Designing an antibody Fv against the bacterial mitomycin resistance protein

Target, mitomycin resistance protein (residues written without a prefix): MPPPRPESSRSPLLKLQVLPNVGASVAGDLVRLGILSPAQLKGRDPYRMYDQLCRKDGVRHDPCLIDVFISITEIARGKRAQPWWHFTARRKAALKKRGSASMR

Starting Fv (heavy chain H: and light chain L:, each numbered sequentially): VH: EVQLVESGGGLVQPGGSLRLSCAASGFSISIYAMHWVRQAPGKGLEWVGAIILFLESTNYADSVKGRFTISADTSKNTAYLQMNSLRAEDTAVYYCARDNILNPLSAMDYWGQGTLVTVSS VL: DIQMTQSPSSLSASVGDRVTITCRASQVIEKYLAWYQQKPGKAPKLLIYAASNLQSGVPSRFSGSGSGTDFTLTISSLQPEDFATYYCQQYYDYPYTFGQGTKVEIK

Backbone model:
């Protein structure tokens, strides 16, 4: 019988999908950002994550993706899980402030 | 059936150390927060700390920070409380409890029976 | 840190009475408030989570209300088995904190 995979080689896609609001597509986005586990979200800036992904993909992603990134970075800080739309008002206010200072 | 069983309590002198275990069954500790809560004789409940394995995160009450360490072993489905530099005020029954932080409508829903730690000369 | 203040610290009531216990947070905790019942020599038992949701297996005479900073546990018709100490607990932010407890004695 082949040896079982080491724990450290388990699919990052599966590890990330334990997070609410994170399906296969968002898990793939996180892997492309170099985030391979929920723990690696600690200290990440959801607005920078969005900008980096947009630059990497050469497209402007749906801004609701920022709300998803806020939700999972909050979980990584030990906050309770929330649906992503809970953060929409916070995101819009932050983008308005950052739009005055050159957000993108 | 969800169960939590604490063990490792006993009598220890001030300045001593003790390790408590919380053996879990009926669920995986890898996707829950595992809490330690203590109760001094005749007193109320005091949160001690928690470990959240999938976040690689621990948190502690100020009263124990630097002296207590929470860890876990997923292969044994067991959480641990390492208590060092013990003081008389650490005398309490120590409970462990699980908590699904991925559910906003959850709280500490299952508790162990507790294990008594007595710190006395 | 978020301080939780319960009132009263103890009370005596008769079987059938409506009992109200209050809990106040030192800052807004939204609805991340739980109520526990503890009988002597036993572990705490979850009664109410998220301020108002009844835990499975808890009798319907127990109810919770409140949001923000002010919360209430109500026992609509006190029964002899309700003799216990009751604790509120915030789980909004670390460190998690409990109220000091309310001892309910049956006359």
């Amino acid at each position: 019988m082949p040896p079982p995979r080491p724990e450290s080689s388990r699919s990052p896609l599966l590890k990330l999908q334990v997070l609410p609001n994170v399906g296969a597509s968002v898990a793939g986005d996180l892997v492309r950002l170099g985030i391979l586990s929920p723990a690696q979200l600690k200290g990440r800036d959801p607005y920078r994550m969005y900008d980096q992904l947009c630059r990497k993909d050469g497209v402007r992603h749906d801004p609701c993706l920022i709300d998803v990134f806020i939700s999972i970075t909050e979980i990584a800080r030990g906050k309770r899980a929330q649906p992503w739309w809970h953060f929409t008002a916070r995101r819009k206010a932050a983008l308005k402030k950052r739009g005055s200072a050159s957000m993108r | 059936e969800v169960q939590l069983v604490e063990s490792g309590g006993g009598l220890v002198q001030p300045g001593g150390s003790l390790r408590l275990s919380c053996a879990a069954s009926g669920f995986s500790i890898s996707i829950y927060a595992m809490h330690w809560v203590r109760q001094a004789p005749g007193k109320g409940l005091e949160w001690v700390g928690a470990i959240i394995l999938f976040l690689e995160s621990t948190n502690y009450a100020d009263s124990v920070k630097g002296r207590f360490t929470i860890s876990a072993d997923t292969s044994k489905n067991t959480a641990y409380l390492q208590m060092n530099s013990l003081r008389a005020e650490d005398t309490a029954v120590y409970y462990c409890a699980r908590d699904n932080i991925l559910n906003p409508l959850s709280a500490m829903d299952y508790w162990g029976q507790g294990t008594l730690v007595t710190v006395s000369s | 840190d978020i301080q939780m203040t319960q009132s009263p610290s103890s009370l005596s009531a008769s079987v059938g009475d409506r009992v109200t216990i209050t809990c106040r947070a030192s800052q807004v905790i939204e609805k991340y408030l739980a109520w526990y019942q503890q009988k002597p020599g036993k572990a705490p038992k979850l009664l109410i989570y998220a301020a108002s949701n009844l835990q499975s297996g808890v009798p319907s005479r127990f109810s919770g209300s409140g949001s923000g900073t002010d919360f209430t546990l109500t026992i609509s018709s006190l029964q002899p088995e309700d003799f216990a100490t009751y604790y509120c607990q915030q789980y909004y932010d670390y460190p998690y904190t409990f109220g000091q407890g309310t001892k309910v004695e049956i006359k």

All structures and binding effects described here are computed predictions, and none has been measured.

The first candidate, L:Y91->T, is predicted to boost binding over the starting design. This CDR-L3 tyrosine lies against R80, which the smaller threonine only grazes. H:S106 gains a hydrogen bond to R80, while H:I101 stops packing against that arginine and H:F54 eases away from P38. Removing the ring may let R80 settle among polar partners. The edit is kept, and this design becomes the incumbent, the best so far.

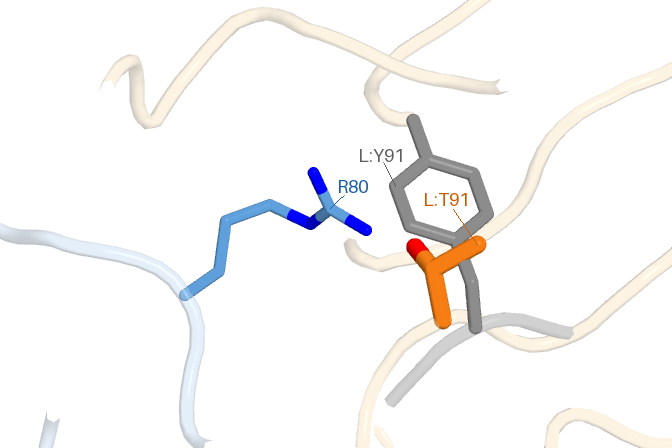
L:Y91->T beside R80, with the old side chain in gray, the new one in orange and the target in blue. Throughout, dashed lines are the polar contacts of just the one model drawn; the text follows the consensus of the predictions, so the two can differ.

Against the incumbent, H:E56->S/H:I101->P/L:Y94->A is predicted to leave a far poorer binder. Before the edits, H:E56 rests on A39, L:Y94 rests on G78, and H:I101 forms a main-chain hydrogen bond with A81. The new complex cannot be placed reliably. Proline lacks an amide hydrogen and restricts the backbone, so it may disrupt the pairing with A81, but the two shortened side chains could also be responsible.

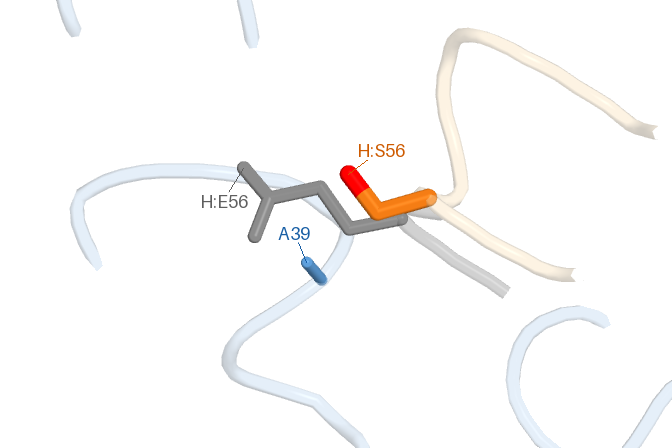
H:E56->S, shown with target residue A39.

If L:Y94->F is made, the Fv is expected to bind about equally well. Without its hydroxyl, the CDR-L3 ring only brushes G78, and the backbone of L:T91 picks up a hydrogen bond to R80. The hydroxyl seems dispensable in this setting, but removing it brings no clear benefit, so the tyrosine stays.

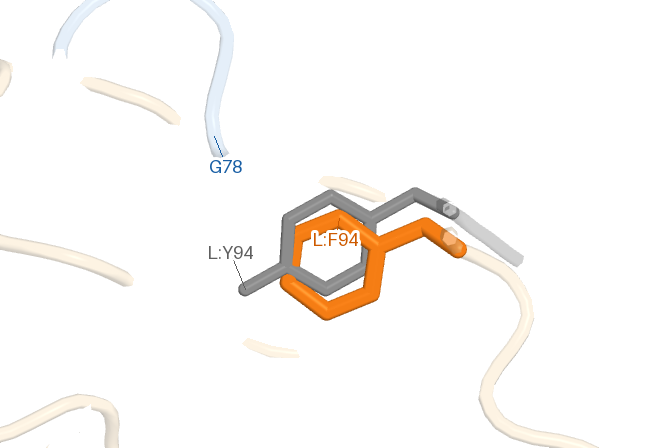
L:Y94->F, shown with target residue G78.

Carrying L:E30->Y/L:T91->D, the Fv is modelled as binding far worse than the incumbent. L:E30 in CDR-L1 lightly touches H86, whereas the tyrosine finds no lasting partner. The aspartate packs against R80 and forms a salt bridge with it. H:I52 and H:I101 also gain packing, although H:L102 leaves I75. These mostly attractive contacts do not explain the drop, a reminder that a new salt bridge does not guarantee a better design.

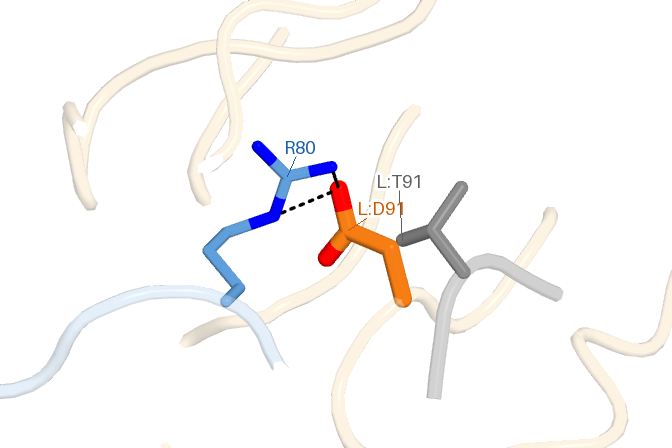
L:T91->D, shown with target residue R80.

What H:L102->F/H:P104->Y does, in the prediction, is sharply reduce binding. Both positions lie in CDR-H3. Leucine touches P20 and I75, while phenylalanine gives up I75 and spreads over V18, L19 and P20. Tyrosine keeps the proline's contacts with A81 and Q82 and adds P83. The rings reach more of the target, but perhaps at the expense of a loop shape that the proline supports.

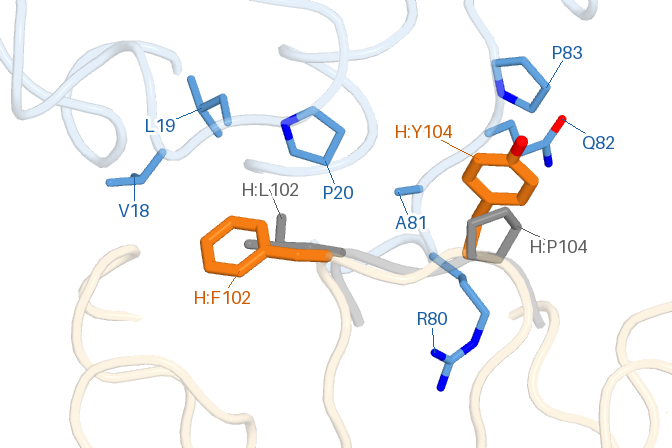
H:L102->F/H:P104->Y, shown with target residues V18 to P20 and R80 to P83.

The next candidate is L:N53->Y, and the computed verdict is roughly neutral for binding. Neither asparagine nor tyrosine makes a persistent contact from this CDR-L2 position, which is probably too far from the target to matter. The incumbent stands.

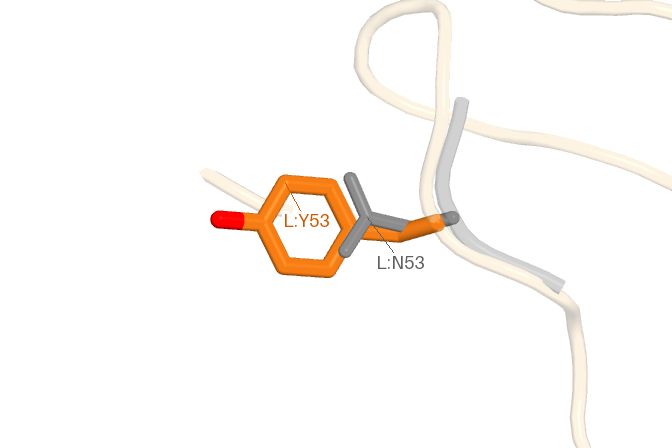
L:N53->Y, with no target residue near enough to be drawn.

In the modelling, H:S106->G/L:Y94->V appears to compromise binding severely. Glycine loses the serine's hydrogen bond to R80, and valine hardly reaches G78, where the tyrosine packs. CDR-L3 gains backbone hydrogen bonds to R80 and packing against K79, apparently without making up the difference. The lost contacts or a more flexible CDR-H3 could be the cause.

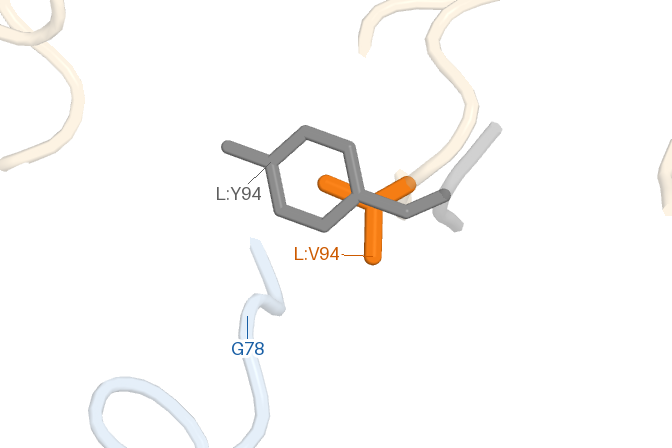
L:Y94->V, shown with target residue G78.

Against the incumbent, H:L102->T/H:P104->Y/H:S106->T is predicted to give a poorer binder. H:T102 keeps P20 but loses I75, and H:Y104 again extends from A81 and Q82 to P83. H:T106 still hydrogen bonds to R80, now through its backbone. Elsewhere H:I31 meets V18 and H:F54 returns to P38. The setback is smaller than with the earlier pair of aromatics, but neither candidate isolates the tyrosine's effect.

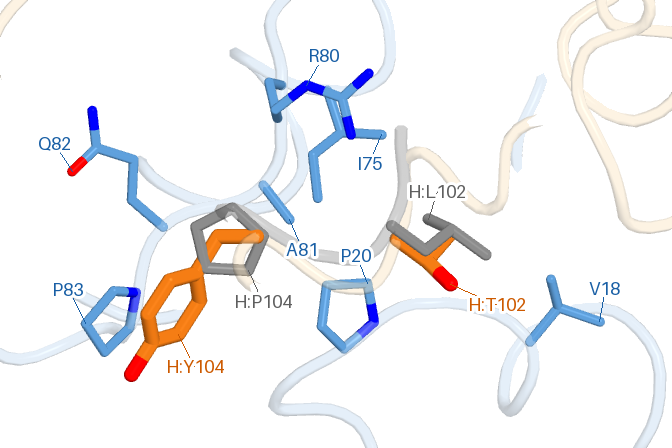
H:L102->T/H:P104->Y, shown with target residues V18, P20, I75 and R80 to P83.

If H:S30->D/H:F54->Y/L:Y96->W is made, the Fv is expected to bind far worse. In the incumbent, H:S30 in CDR-H1 hydrogen bonds to E7, H:F54 skims P38, A39 and I75, and L:Y96 skims G78 and R80. No trustworthy arrangement emerges for the edited complex. Repulsion between aspartate and E7 is plausible, as is crowding by the larger aromatics.

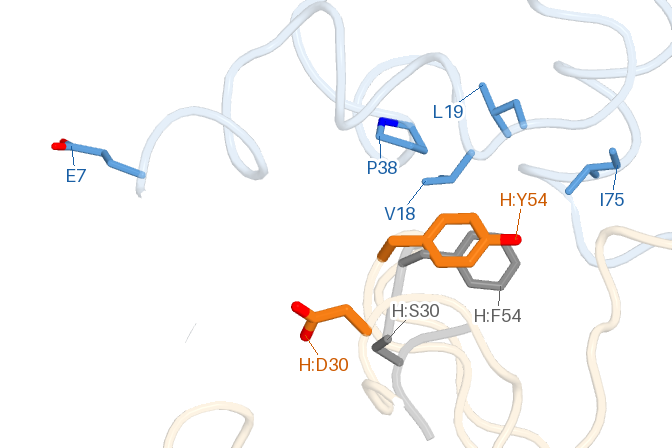
H:S30->D/H:F54->Y, shown with target residues E7, V18, L19, P38 and I75.

Carrying H:N103->K/L:T91->D, the Fv is predicted to bind better than the incumbent, and both edits are kept. Where threonine grazes R80, aspartate packs against it and forms a salt bridge. The CDR-H3 lysine, like the asparagine before it, only brushes R80 and A81. H:I101 gains packing against R80 and H:P104 against P83, while H:L102 loses I75.

Charge pairing is a tempting explanation, yet the same bridge forms in the much poorer candidate containing L:E30->Y. The accompanying edit therefore seems decisive: that tyrosine may hurt, this lysine may help, or both.

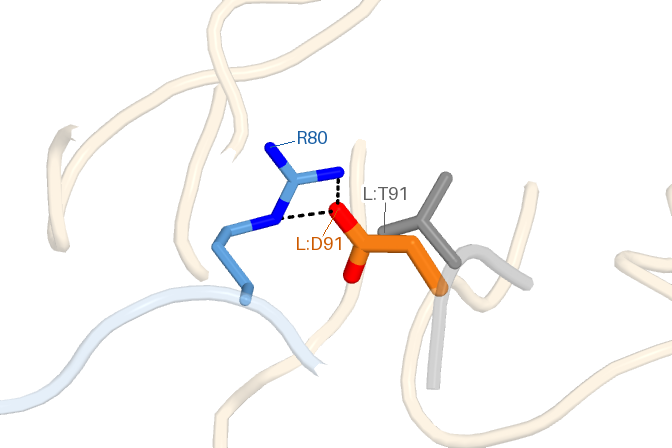
L:T91->D in this candidate, shown with target residue R80.

What H:S57->N/L:Y32->E/L:Y96->N does, by computation, is boost binding, and all three edits join the incumbent. In CDR-H2, the serine's faint contact with K42 gives way to an asparagine hydrogen bond with the R77 backbone. L:E32 keeps the tyrosine's hydrogen bond to Q82 but not its packing against R80, and L:N96 drops a marginal contact with that arginine.

Around them, H:I52 settles on G78, H:F54 settles on P38, and the H:N100 backbone bonds to R80. H:S106 loses its hydrogen bond to R80, and L:D91 keeps its salt bridge with less packing. Smaller polar side chains may suit the surroundings of R80, though no single edit can be credited.

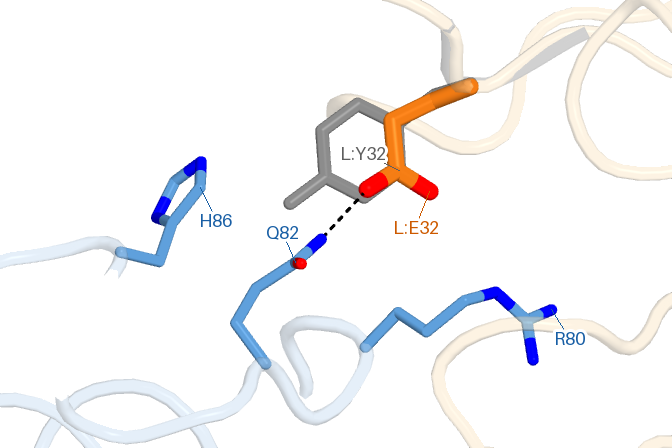
L:Y32->E, shown with target residues R80, Q82 and H86.

The next candidate is H:L55->F, and the computed verdict is strongly destabilizing for binding. This CDR-H2 leucine nestles against P38, I75 and A76, all in target helices. Phenylalanine keeps these and adds L19, but the backbone hydrogen bond to K42 disappears, as do those from H:N100 and H:K103 to R80. New contacts from H:F54 to L19 and H:N57 to A76 do not compensate. As the only edit, the ring takes the blame, probably because its bulk shifts the fit across the interface.

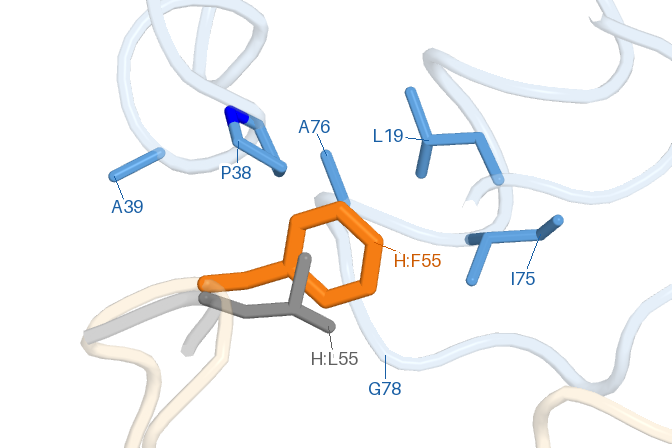
H:L55->F, shown with target residues L19, P38, A39, I75, A76 and G78.

In the modelling, H:N57->W/H:I101->W/H:S106->Y appears to weaken binding greatly. H:W57 retains the hydrogen bond to the R77 backbone and adds packing against R77 and G78. H:W101 keeps the main-chain bond with A81 but moves from G78 to I75, and H:Y106, like the serine, scarcely meets R80. Meanwhile H:I52 loses G78 and H:L55 loses I75, which suggests that the tryptophans displace neighbors already covering those sites.

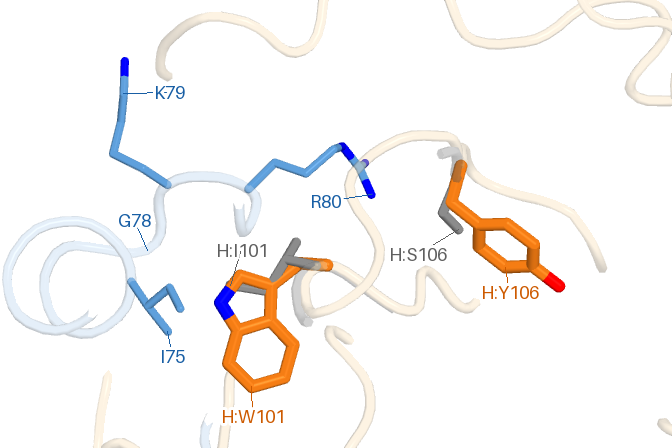
H:I101->W/H:S106->Y, shown with target residues I75, G78, K79 and R80.

Against the incumbent, H:P104->L/L:Y94->I is predicted to leave a much poorer binder. The proline lies against A81 and P83, and the tyrosine now both covers G78 and hydrogen bonds to its backbone. The edited complex is too uncertain for its contacts to be read. Leucine lacks proline's rigidity and the isoleucine side chain cannot form that hydrogen bond, so either edit may contribute.

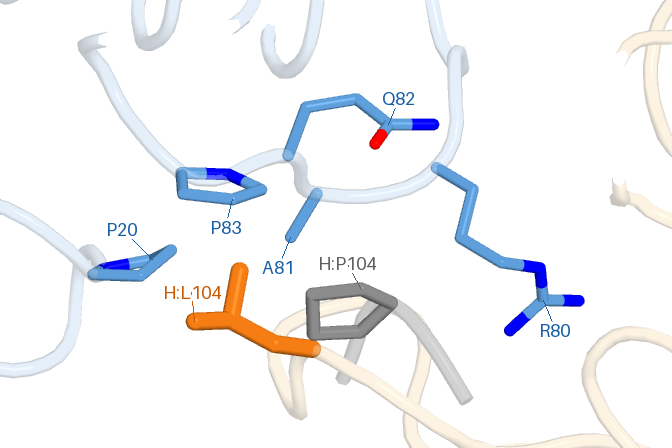
H:P104->L, shown with target residues P20 and R80 to P83.

If H:F54->E/L:D93->E/L:Y94->E is made, the Fv is expected to bind far worse. Beforehand, H:F54 packs against P38, L:D93 lightly touches K79 and L:Y94 holds G78. Afterwards there is no dependable placement on the target. Replacing two packing rings with carboxylates, which are costly to take out of water, is a likely cause despite the basic residues nearby.

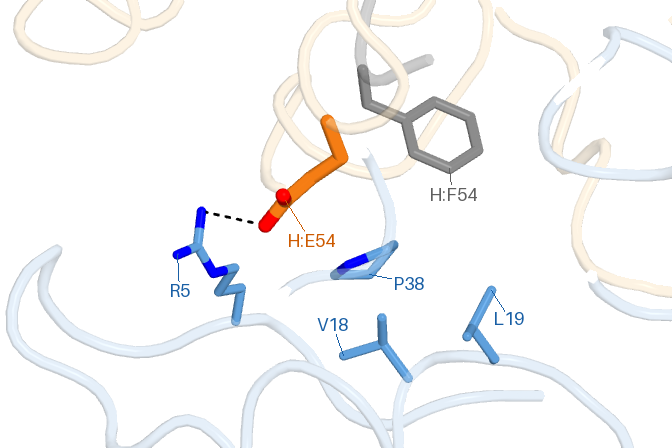
H:F54->E, shown with target residues R5, V18, L19 and P38.

The best design overall carries H:S57->N/H:N103->K/L:Y32->E/L:Y91->D/L:Y96->N. It is predicted to bind far better than the start, and its interface is modelled with confidence.

Final Fv: VH: EVQLVESGGGLVQPGGSLRLSCAASGFSISIYAMHWVRQAPGKGLEWVGAIILFLENTNYADSVKGRFTISADTSKNTAYLQMNSLRAEDTAVYYCARDNILKPLSAMDYWGQGTLVTVSS VL: DIQMTQSPSSLSASVGDRVTITCRASQVIEKELAWYQQKPGKAPKLLIYAASNLQSGVPSRFSGSGSGTDFTLTISSLQPEDFATYYCQQDYDYPNTFGQGTKVEIK

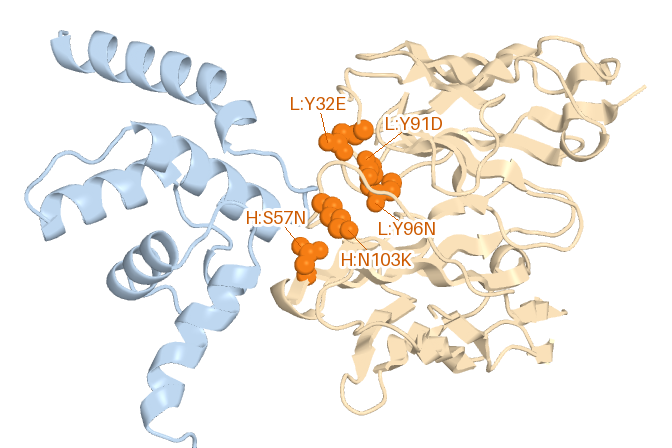
The whole final complex, with the target in pale blue, the binder in pale orange and the side chains that differ from the start as orange spheres.

The predictions favor a binder built around the target loop from G78 to P83, with a polar, acidic site for R80. H:D99 and L:D91 supply salt bridges to this arginine, and the backbones of H:N100 and H:K103 add hydrogen bonds. Along the same loop, H:I101 pairs with the A81 backbone, H:P104 rests on A81 and P83, and an aromatic ring at L:94 covers G78. Polar side chains suit the edges, where H:N57 meets R77, L:E32 meets Q82 and L:E30 meets H86.

On the neighboring nonpolar surface, the predictions favor keeping the existing hydrophobic side chains: H:F54 on P38, H:L102 on P20 and, most clearly, H:L55 on P38, I75 and A76. They disfavor an aromatic at H:55, bulky rings in CDR-H3, replacing H:P104, and small, aliphatic or acidic residues at L:94. Only the first of these warnings rests on an isolated edit, so the others are less certain. Overall, this target appears to reward a close fit that preserves backbone hydrogen bonds more than it rewards larger side chains.